Interviewer: The target is a bacterial transcriptional regulator of the XRE family: MSTKNQALIQFGGRVKLARKNKGLSQEELASKASLHRTYIGMIERAEKNITLINMMKIAKALDVKLIELLEFVDNGK

The starting antibody Fv, numbered sequentially along each chain, is: VH: QVQLVQSGAEVKKPGASVKVSCKASGYSSPFDSMNWVRQAPGQGLEWMGEIDFEDDYAYYDEKFQGRVTMTRDTSISTAYMELSRLRSDDTAVYYCARITYYGGSSSVYWGQGTTVTVSS VL: DIQMTQSPSFLSASVGDRVTITCRASQSVKIVLAWYQQKPEKAPKRLIYKASNLDSGVPSRFSGSGSGTEFTLTISSLQPEDFATYYCQQVYSVIKTFGQGTKLEIK

The predicted pose of the binder on its target:
Amino acid sequence: MSTKNQALIQFGGRVKLARKNKGLSQEELASKASLHRTYIGMIERAEKNITLINMMKIAKALDVKLIELLEFVDNGK
Amino acid sequence: QVQLVQSGAEVKKPGASVKVSCKASGYSSPFDSMNWVRQAPGQGLEWMGEIDFEDDYAYYDEKFQGRVTMTRDTSISTAYMELSRLRSDDTAVYYCARITYYGGSSSVYWGQGTTVTVSS
Amino acid sequence: DIQMTQSPSFLSASVGDRVTITCRASQSVKIVLAWYQQKPEKAPKRLIYKASNLDSGVPSRFSGSGSGTEFTLTISSLQPEDFATYYCQQVYSVIKTFGQGTKLEIK
């Protein structure tokens, strides 16, 4: 049983916002990041604990700095 | 053209729940989200939360966490906001606002507002 | 939540005046900030998105500027129809927040 982690909720939400700002579907982002479409959906909904390497792939595919996707994920900053 | 029509005014007692509906015409983008914003009499705008139309995932302001639920029924193009354990200070006009994204730009469409009055 | 503080809360001005409203964020929201106009008993209307981009149909007398934590909305020559309350909103966080509003009245 998993309870969704607040850090994963924040990260997933940031990915979704950045993707929508770029006009990319989940499939298009997955292709650009060399990841599966289903995985992108799970990350955006905070259903998977993402690895650092996959975070970097997503940030690169979105053409944003990883730190921008990590804003608000830690509890005190 | 997107047009949003909300359900009618409601009068509730403290402790009750209210469910406001927001029906869209011309509805179709997976990039859309429905935001809910309220405004107490004489007060400013207060963002409550949003539901993403791609996967029905909802985000709520912590002020409402545990009391608010945002859902939708795709078959009738209608989004819902339900607020429970109402208090007198929940008296407000509740708006739905649909955001449609277009590759770096967006449009915002507002419902007409639903007045919810909470009194004993 | 990112706190958004507007100043002034109330502003009285004459038709033709140049009006400036400011908005301060408790932390950086980059340029991901919108400005809304709301007239009595009406739903809000977005004027500006991404700090400086005018929405479709918004008169050019409205302009926005700023980034990070400080933003301004300027009306270069106030018109009678500009009486309204103005709100900034950050949409940088997944949890959006409005400023408390600036009520603009005619002198």

Designer: All structures and binding effects here are computed predictions, not measurements.

Interviewer: What does heavy p.Asp55Trp, in CDR-H2, do?

Designer: It is expected to hurt, so the starting design remains the running best. Heavy Asp55 forms a salt bridge with target Lys16 and rests against target Arg45. Tryptophan removes a negative charge beside these basic residues and adds a bulky ring. Either could be the problem, but the variant has no reliable modelled pose to show which.

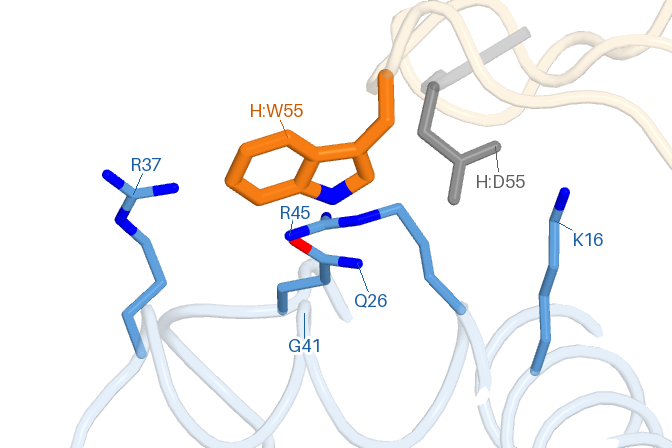
Heavy p.Asp55Trp near target Lys16, Gln26 and Arg45, with the old side chain gray, the new one orange and target residues blue. The close-ups each come from a single predicted structure, whose polar contacts are dashed; only those that persist from model to model count as bonds in the text.

Interviewer: And heavy p.Asp52Glu, in the same loop?

Designer: Predicted affinity decreases, and the edit is dropped. Heavy Asp52 lies against target Lys16 and pairs its charge with both that lysine and target Lys20. Glutamate keeps the charge but is one methylene longer, which may misplace the carboxylate in this setting. That is tentative, because this pose is also uncertain.

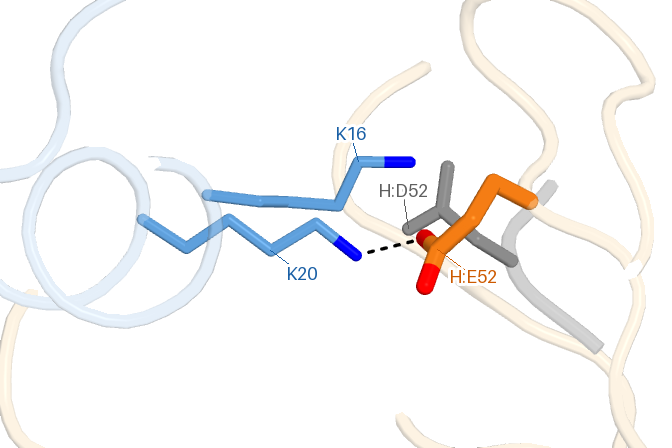
Heavy p.Asp52Glu with target Lys16 and Lys20.

Interviewer: How does heavy p.Gly103Pro fare together with light p.Gln27Met?

Designer: Predicted binding is improved, and both edits enter the running best. In CDR-H3, heavy Gly103 only grazes target Asn21 and Gly23, whereas proline settles against target Lys22 and may stiffen the loop. In CDR-L1, methionine keeps the glutamine's contact with target Phe72 and also reaches target Gly76. Meanwhile, heavy Phe31 trades its backbone hydrogen bond to target Lys20 for a packing contact. This variant alone cannot tell us which edit matters.

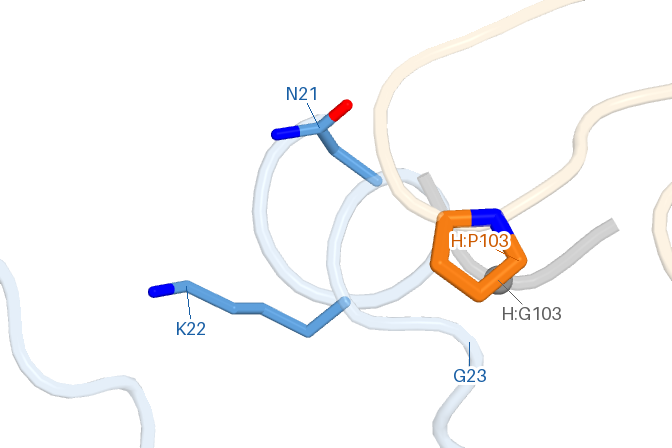
Heavy p.Gly103Pro with target Asn21, Lys22 and Gly23.

Interviewer: What about light p.Val32Tyr, in CDR-L1?

Designer: Predicted binding is unchanged, so valine stays. Neither side chain makes a lasting contact with the target in this design, so the larger ring apparently has nothing to contribute.

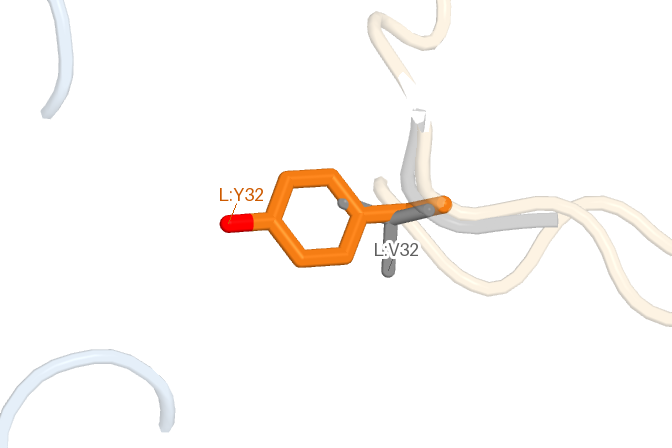
Light p.Val32Tyr, with no target residue close enough to draw.

Interviewer: Does heavy p.Tyr102Phe, in CDR-H3, make a difference?

Designer: The calculation rates it about the same, and it is not kept. Both rings merely brush target Lys20 and Asn21, suggesting that the tyrosine hydroxyl does little. Heavy Tyr59 picks up a contact with target Ile9, without evident benefit.

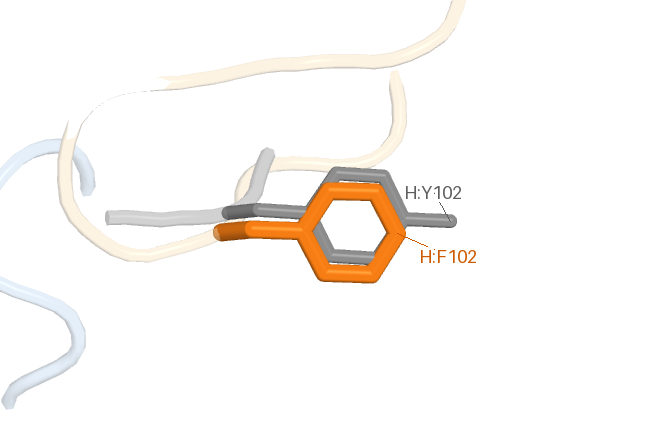
Heavy p.Tyr102Phe, with no target residue near enough to show.

Interviewer: What happens with light p.Met27Gly?

Designer: Predicted affinity holds steady, and the running best keeps methionine. Glycine gives up the packing against target Phe72 and Gly76. Since the whole side chain can go at no clear cost, those contacts seem to be worth little.

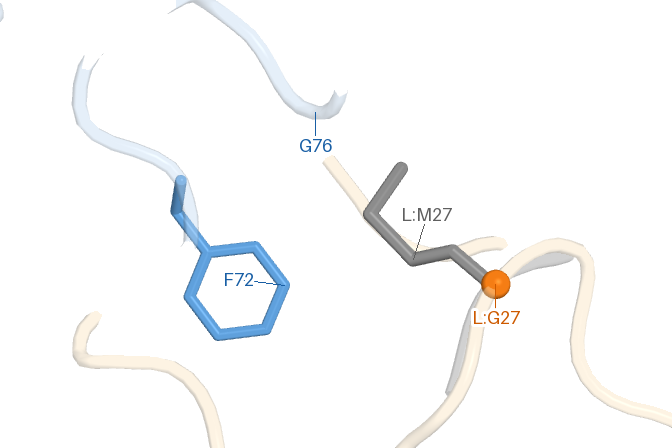
Light p.Met27Gly with target Phe72 and Gly76.

Interviewer: And heavy p.Pro30Asp, in CDR-H1?

Designer: It is disfavored by the calculation, so proline remains. Heavy Pro30 has only a glancing contact with target Lys20, and aspartate finds no steady partner despite that nearby positive charge. The contacts hardly explain the loss. Proline's restricted backbone may help shape the loop.

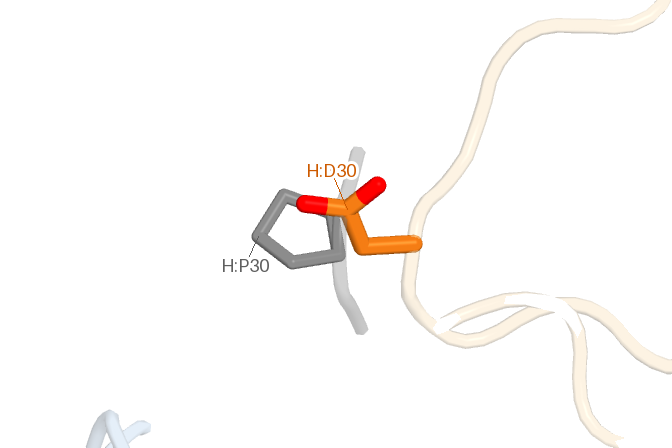
Heavy p.Pro30Asp, with no target residue within drawing range.

Interviewer: Next door, what does heavy p.Phe31Thr do?

Designer: Predicted affinity increases, making this the running best. Phenylalanine lies against target Lys20, Gly23 and Leu24. With threonine, the position regains its backbone hydrogen bond to target Lys20 and contacts target Leu24 and Ser25. The smaller residue may sit more comfortably where the target's helix gives way to a loop.

CDR-H2 contacts shift too. Heavy Glu50 gains a salt bridge to target Lys16, while heavy Asp55 loses its own, along with its packing against target Arg45. Heavy Glu54 now touches target Ser25, and heavy Asp52 replaces it as the acid close to target Glu44. The gain may therefore reflect this wider adjustment.

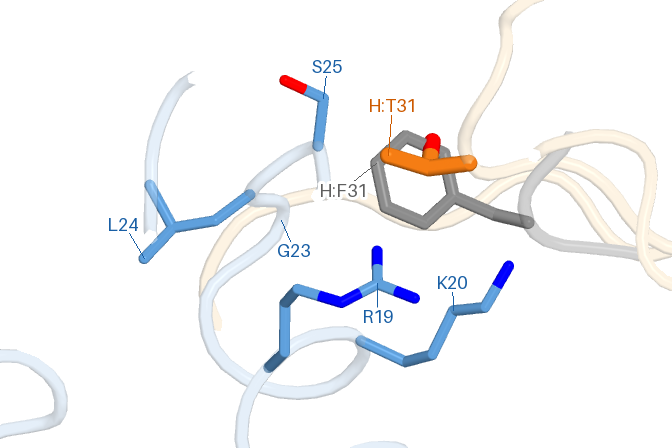
Heavy p.Phe31Thr with target Lys20, Gly23, Leu24 and Ser25.

Interviewer: How about heavy p.Glu54Leu combined with heavy p.Tyr59Ala?

Designer: Predicted binding is reduced, and neither CDR-H2 edit is carried forward. Heavy Glu54 makes a salt bridge with target Arg19, lies along target Ser25 and Gln26, and hydrogen-bonds to the latter's backbone. Heavy Tyr59 rests on target Lys16. Leucine and alanine maintain none of this.

Other polar links disappear as well: heavy Thr31 to target Lys20, heavy Glu50 to target Lys16, and heavy Tyr57 to target Lys4. New packing by heavy Pro30 and Thr31 apparently fails to compensate. The loss cannot be assigned to either edit alone.

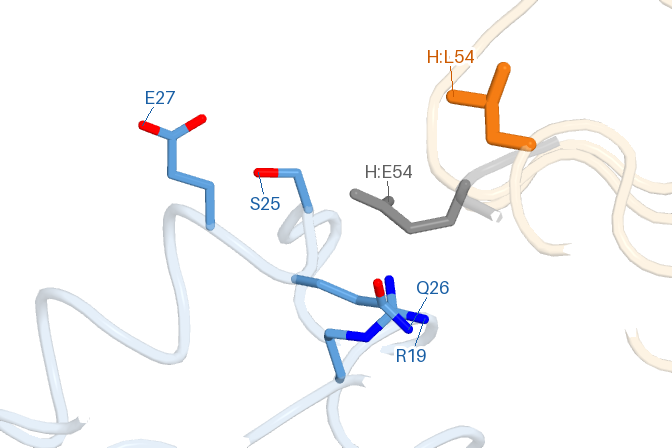
Heavy p.Glu54Leu with target Arg19, Ser25, Gln26 and Glu27.

Interviewer: What if light p.Met27Gln restores the starting residue?

Designer: Predicted binding is essentially unchanged, so methionine stays. Glutamine only skims target Phe72, where methionine packs against it. This neutral reversal suggests that heavy Pro103 supplies the benefit of the earlier pair, although the background now differs.

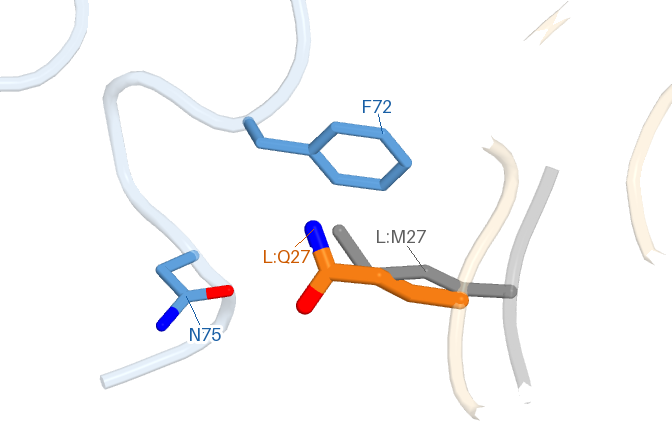
Light p.Met27Gln with target Phe72 and Asn75.

Interviewer: And an acid there, light p.Met27Asp?

Designer: It is expected neither to help nor to hurt, and is set aside. Aspartate loses touch with target Phe72. So does light Tyr92, which also loses its backbone hydrogen bond to target Arg14. In exchange, light Lys30 packs against target Glu71, and light Val32 and Tyr92 take over from light Val94 at target Leu17. These changes may roughly cancel.

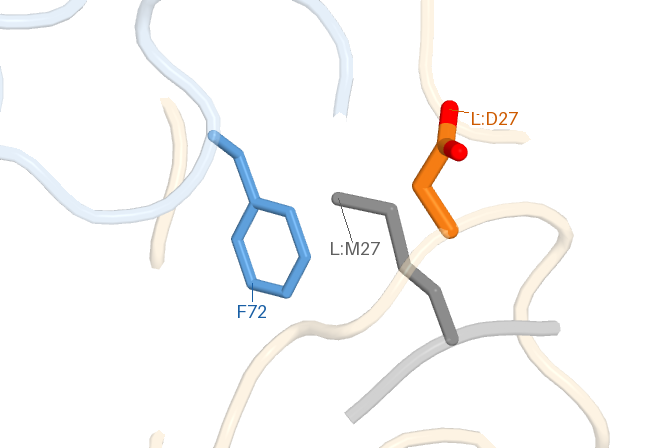
Light p.Met27Asp with target Phe72.

Interviewer: What does light p.Lys30His, also in CDR-L1, do?

Designer: Predicted affinity decreases, so lysine is retained. Light Lys30 forms a salt bridge with target Glu71. Histidine still touches and hydrogen-bonds to that glutamate, but it is shorter and mostly uncharged at neutral pH, so the full positive charge probably matters. A new hydrogen bond from heavy Tyr59 to the backbone of target Glu44 does not rescue the variant.

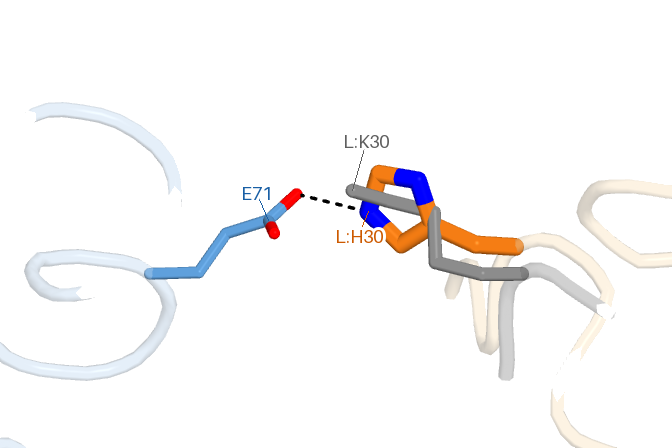
Light p.Lys30His with target Glu71.

Interviewer: How does light p.Met27Tyr fare?

Designer: The calculation shows no clear preference, and the running best stands. Tyrosine keeps the contact with target Phe72, adds packing against target Glu71, and hydrogen-bonds to target Glu71 and Asn75. Extra contacts need not raise predicted affinity, perhaps because such bonds simply replace bonds to water.

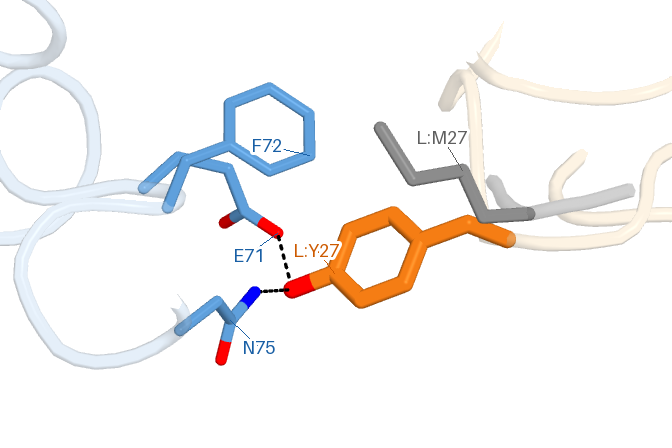
Light p.Met27Tyr with target Glu71, Phe72 and Asn75.

Interviewer: What does heavy p.Asp52Glu do on the current running best?

Designer: Here it is favored by the calculation, and it is kept. Glutamate preserves the packing against target Lys16 and the salt bridges to target Lys16 and Lys20, while shedding aspartate's close approach to target Glu44. That like-charge pairing appears with heavy Thr31 and is absent from the starting design, which may explain why the same edit is disfavored there.

Elsewhere, heavy Glu54 gains a hydrogen bond to the backbone of target Glu27, light Lys30 packs against target Glu71, and light Val32 replaces light Val94 at target Leu17.

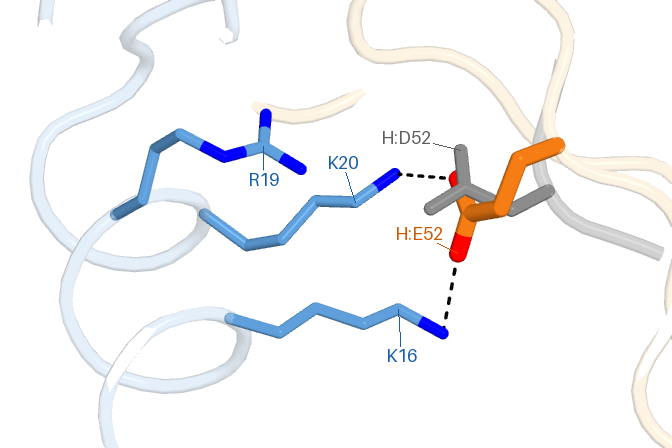
Heavy p.Asp52Glu with target Lys16, Arg19 and Lys20.

Interviewer: And light p.Val32Tyr in this background?

Designer: It is expected to help, and joins the running best. Both valine and tyrosine now contact target Leu17, whereas neither holds a target contact in the earlier comparison. With the leucine in reach, the larger ring plausibly covers more of its hydrophobic surface, though the contacts alone do not establish that.

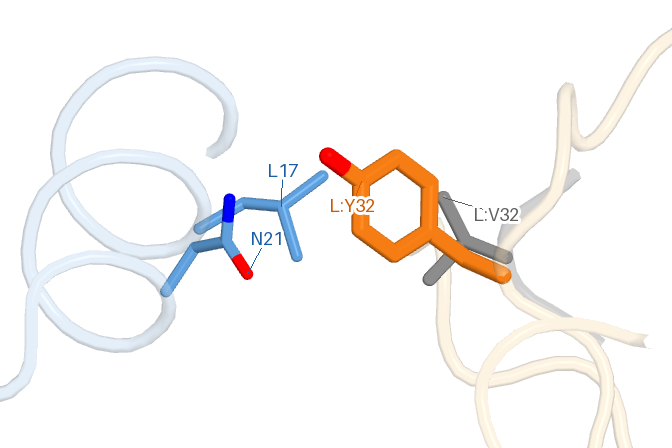
Light p.Val32Tyr with target Leu17 and Asn21.

Interviewer: Which design is best overall?

Designer: It combines heavy p.Phe31Thr, p.Asp52Glu and p.Gly103Pro with light p.Gln27Met and p.Val32Tyr. Its predicted binding is far better than the starting design's, and its interface is modelled with confidence.

Its sequence is: VH: QVQLVQSGAEVKKPGASVKVSCKASGYSSPTDSMNWVRQAPGQGLEWMGEIEFEDDYAYYDEKFQGRVTMTRDTSISTAYMELSRLRSDDTAVYYCARITYYPGSSSVYWGQGTTVTVSS VL: DIQMTQSPSFLSASVGDRVTITCRASMSVKIYLAWYQQKPEKAPKRLIYKASNLDSGVPSRFSGSGSGTEFTLTISSLQPEDFATYYCQQVYSVIKTFGQGTKLEIK

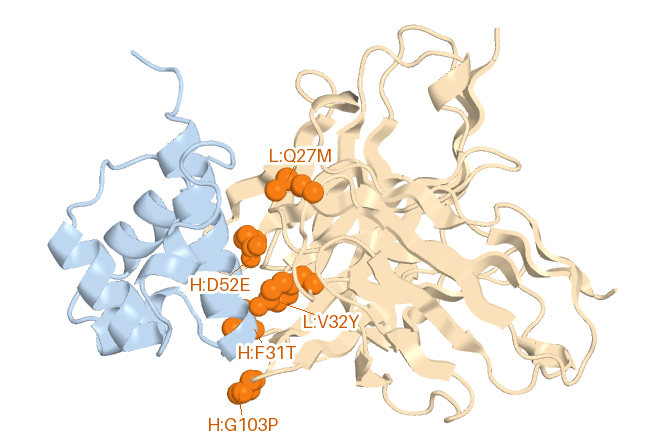
The whole final complex, with the target pale blue, the binder pale orange and side chains that differ from the start as orange spheres.

Interviewer: What does this target want from a binder?

Designer: The predictions favor an acidic CDR-H2 facing the target's basic residues: heavy Glu50 and Glu52 at target Lys16, heavy Glu52 also at target Lys20, and heavy Asp55 at target Arg45. Heavy Glu54 bonds to the backbone of target Gln26 and Glu27, while heavy Tyr57, Tyr59 and Tyr101 lie against target Arg45, Lys16 and Lys20, respectively.

Around target Lys20 to Ser25, they favor compact residues: threonine at heavy 31, proline at heavy 30 and probably at heavy 103, with heavy Gly104 bonding backbone to backbone with target Asn21. On the light chain, they favor a positive charge at position 30 for target Glu71 and tyrosine at 32 for target Leu17, alongside light Tyr92 across target Arg14, Leu17 and Phe72. Light 27 tolerates every residue tried.

They disfavor tryptophan at heavy 55, aspartate at heavy 30, histidine at light 30, and replacing heavy Glu54 and Tyr59 together with leucine and alanine. Heavy Glu52 and light Tyr32 are favored only once other edits are present, so each is best judged in the design that will carry it.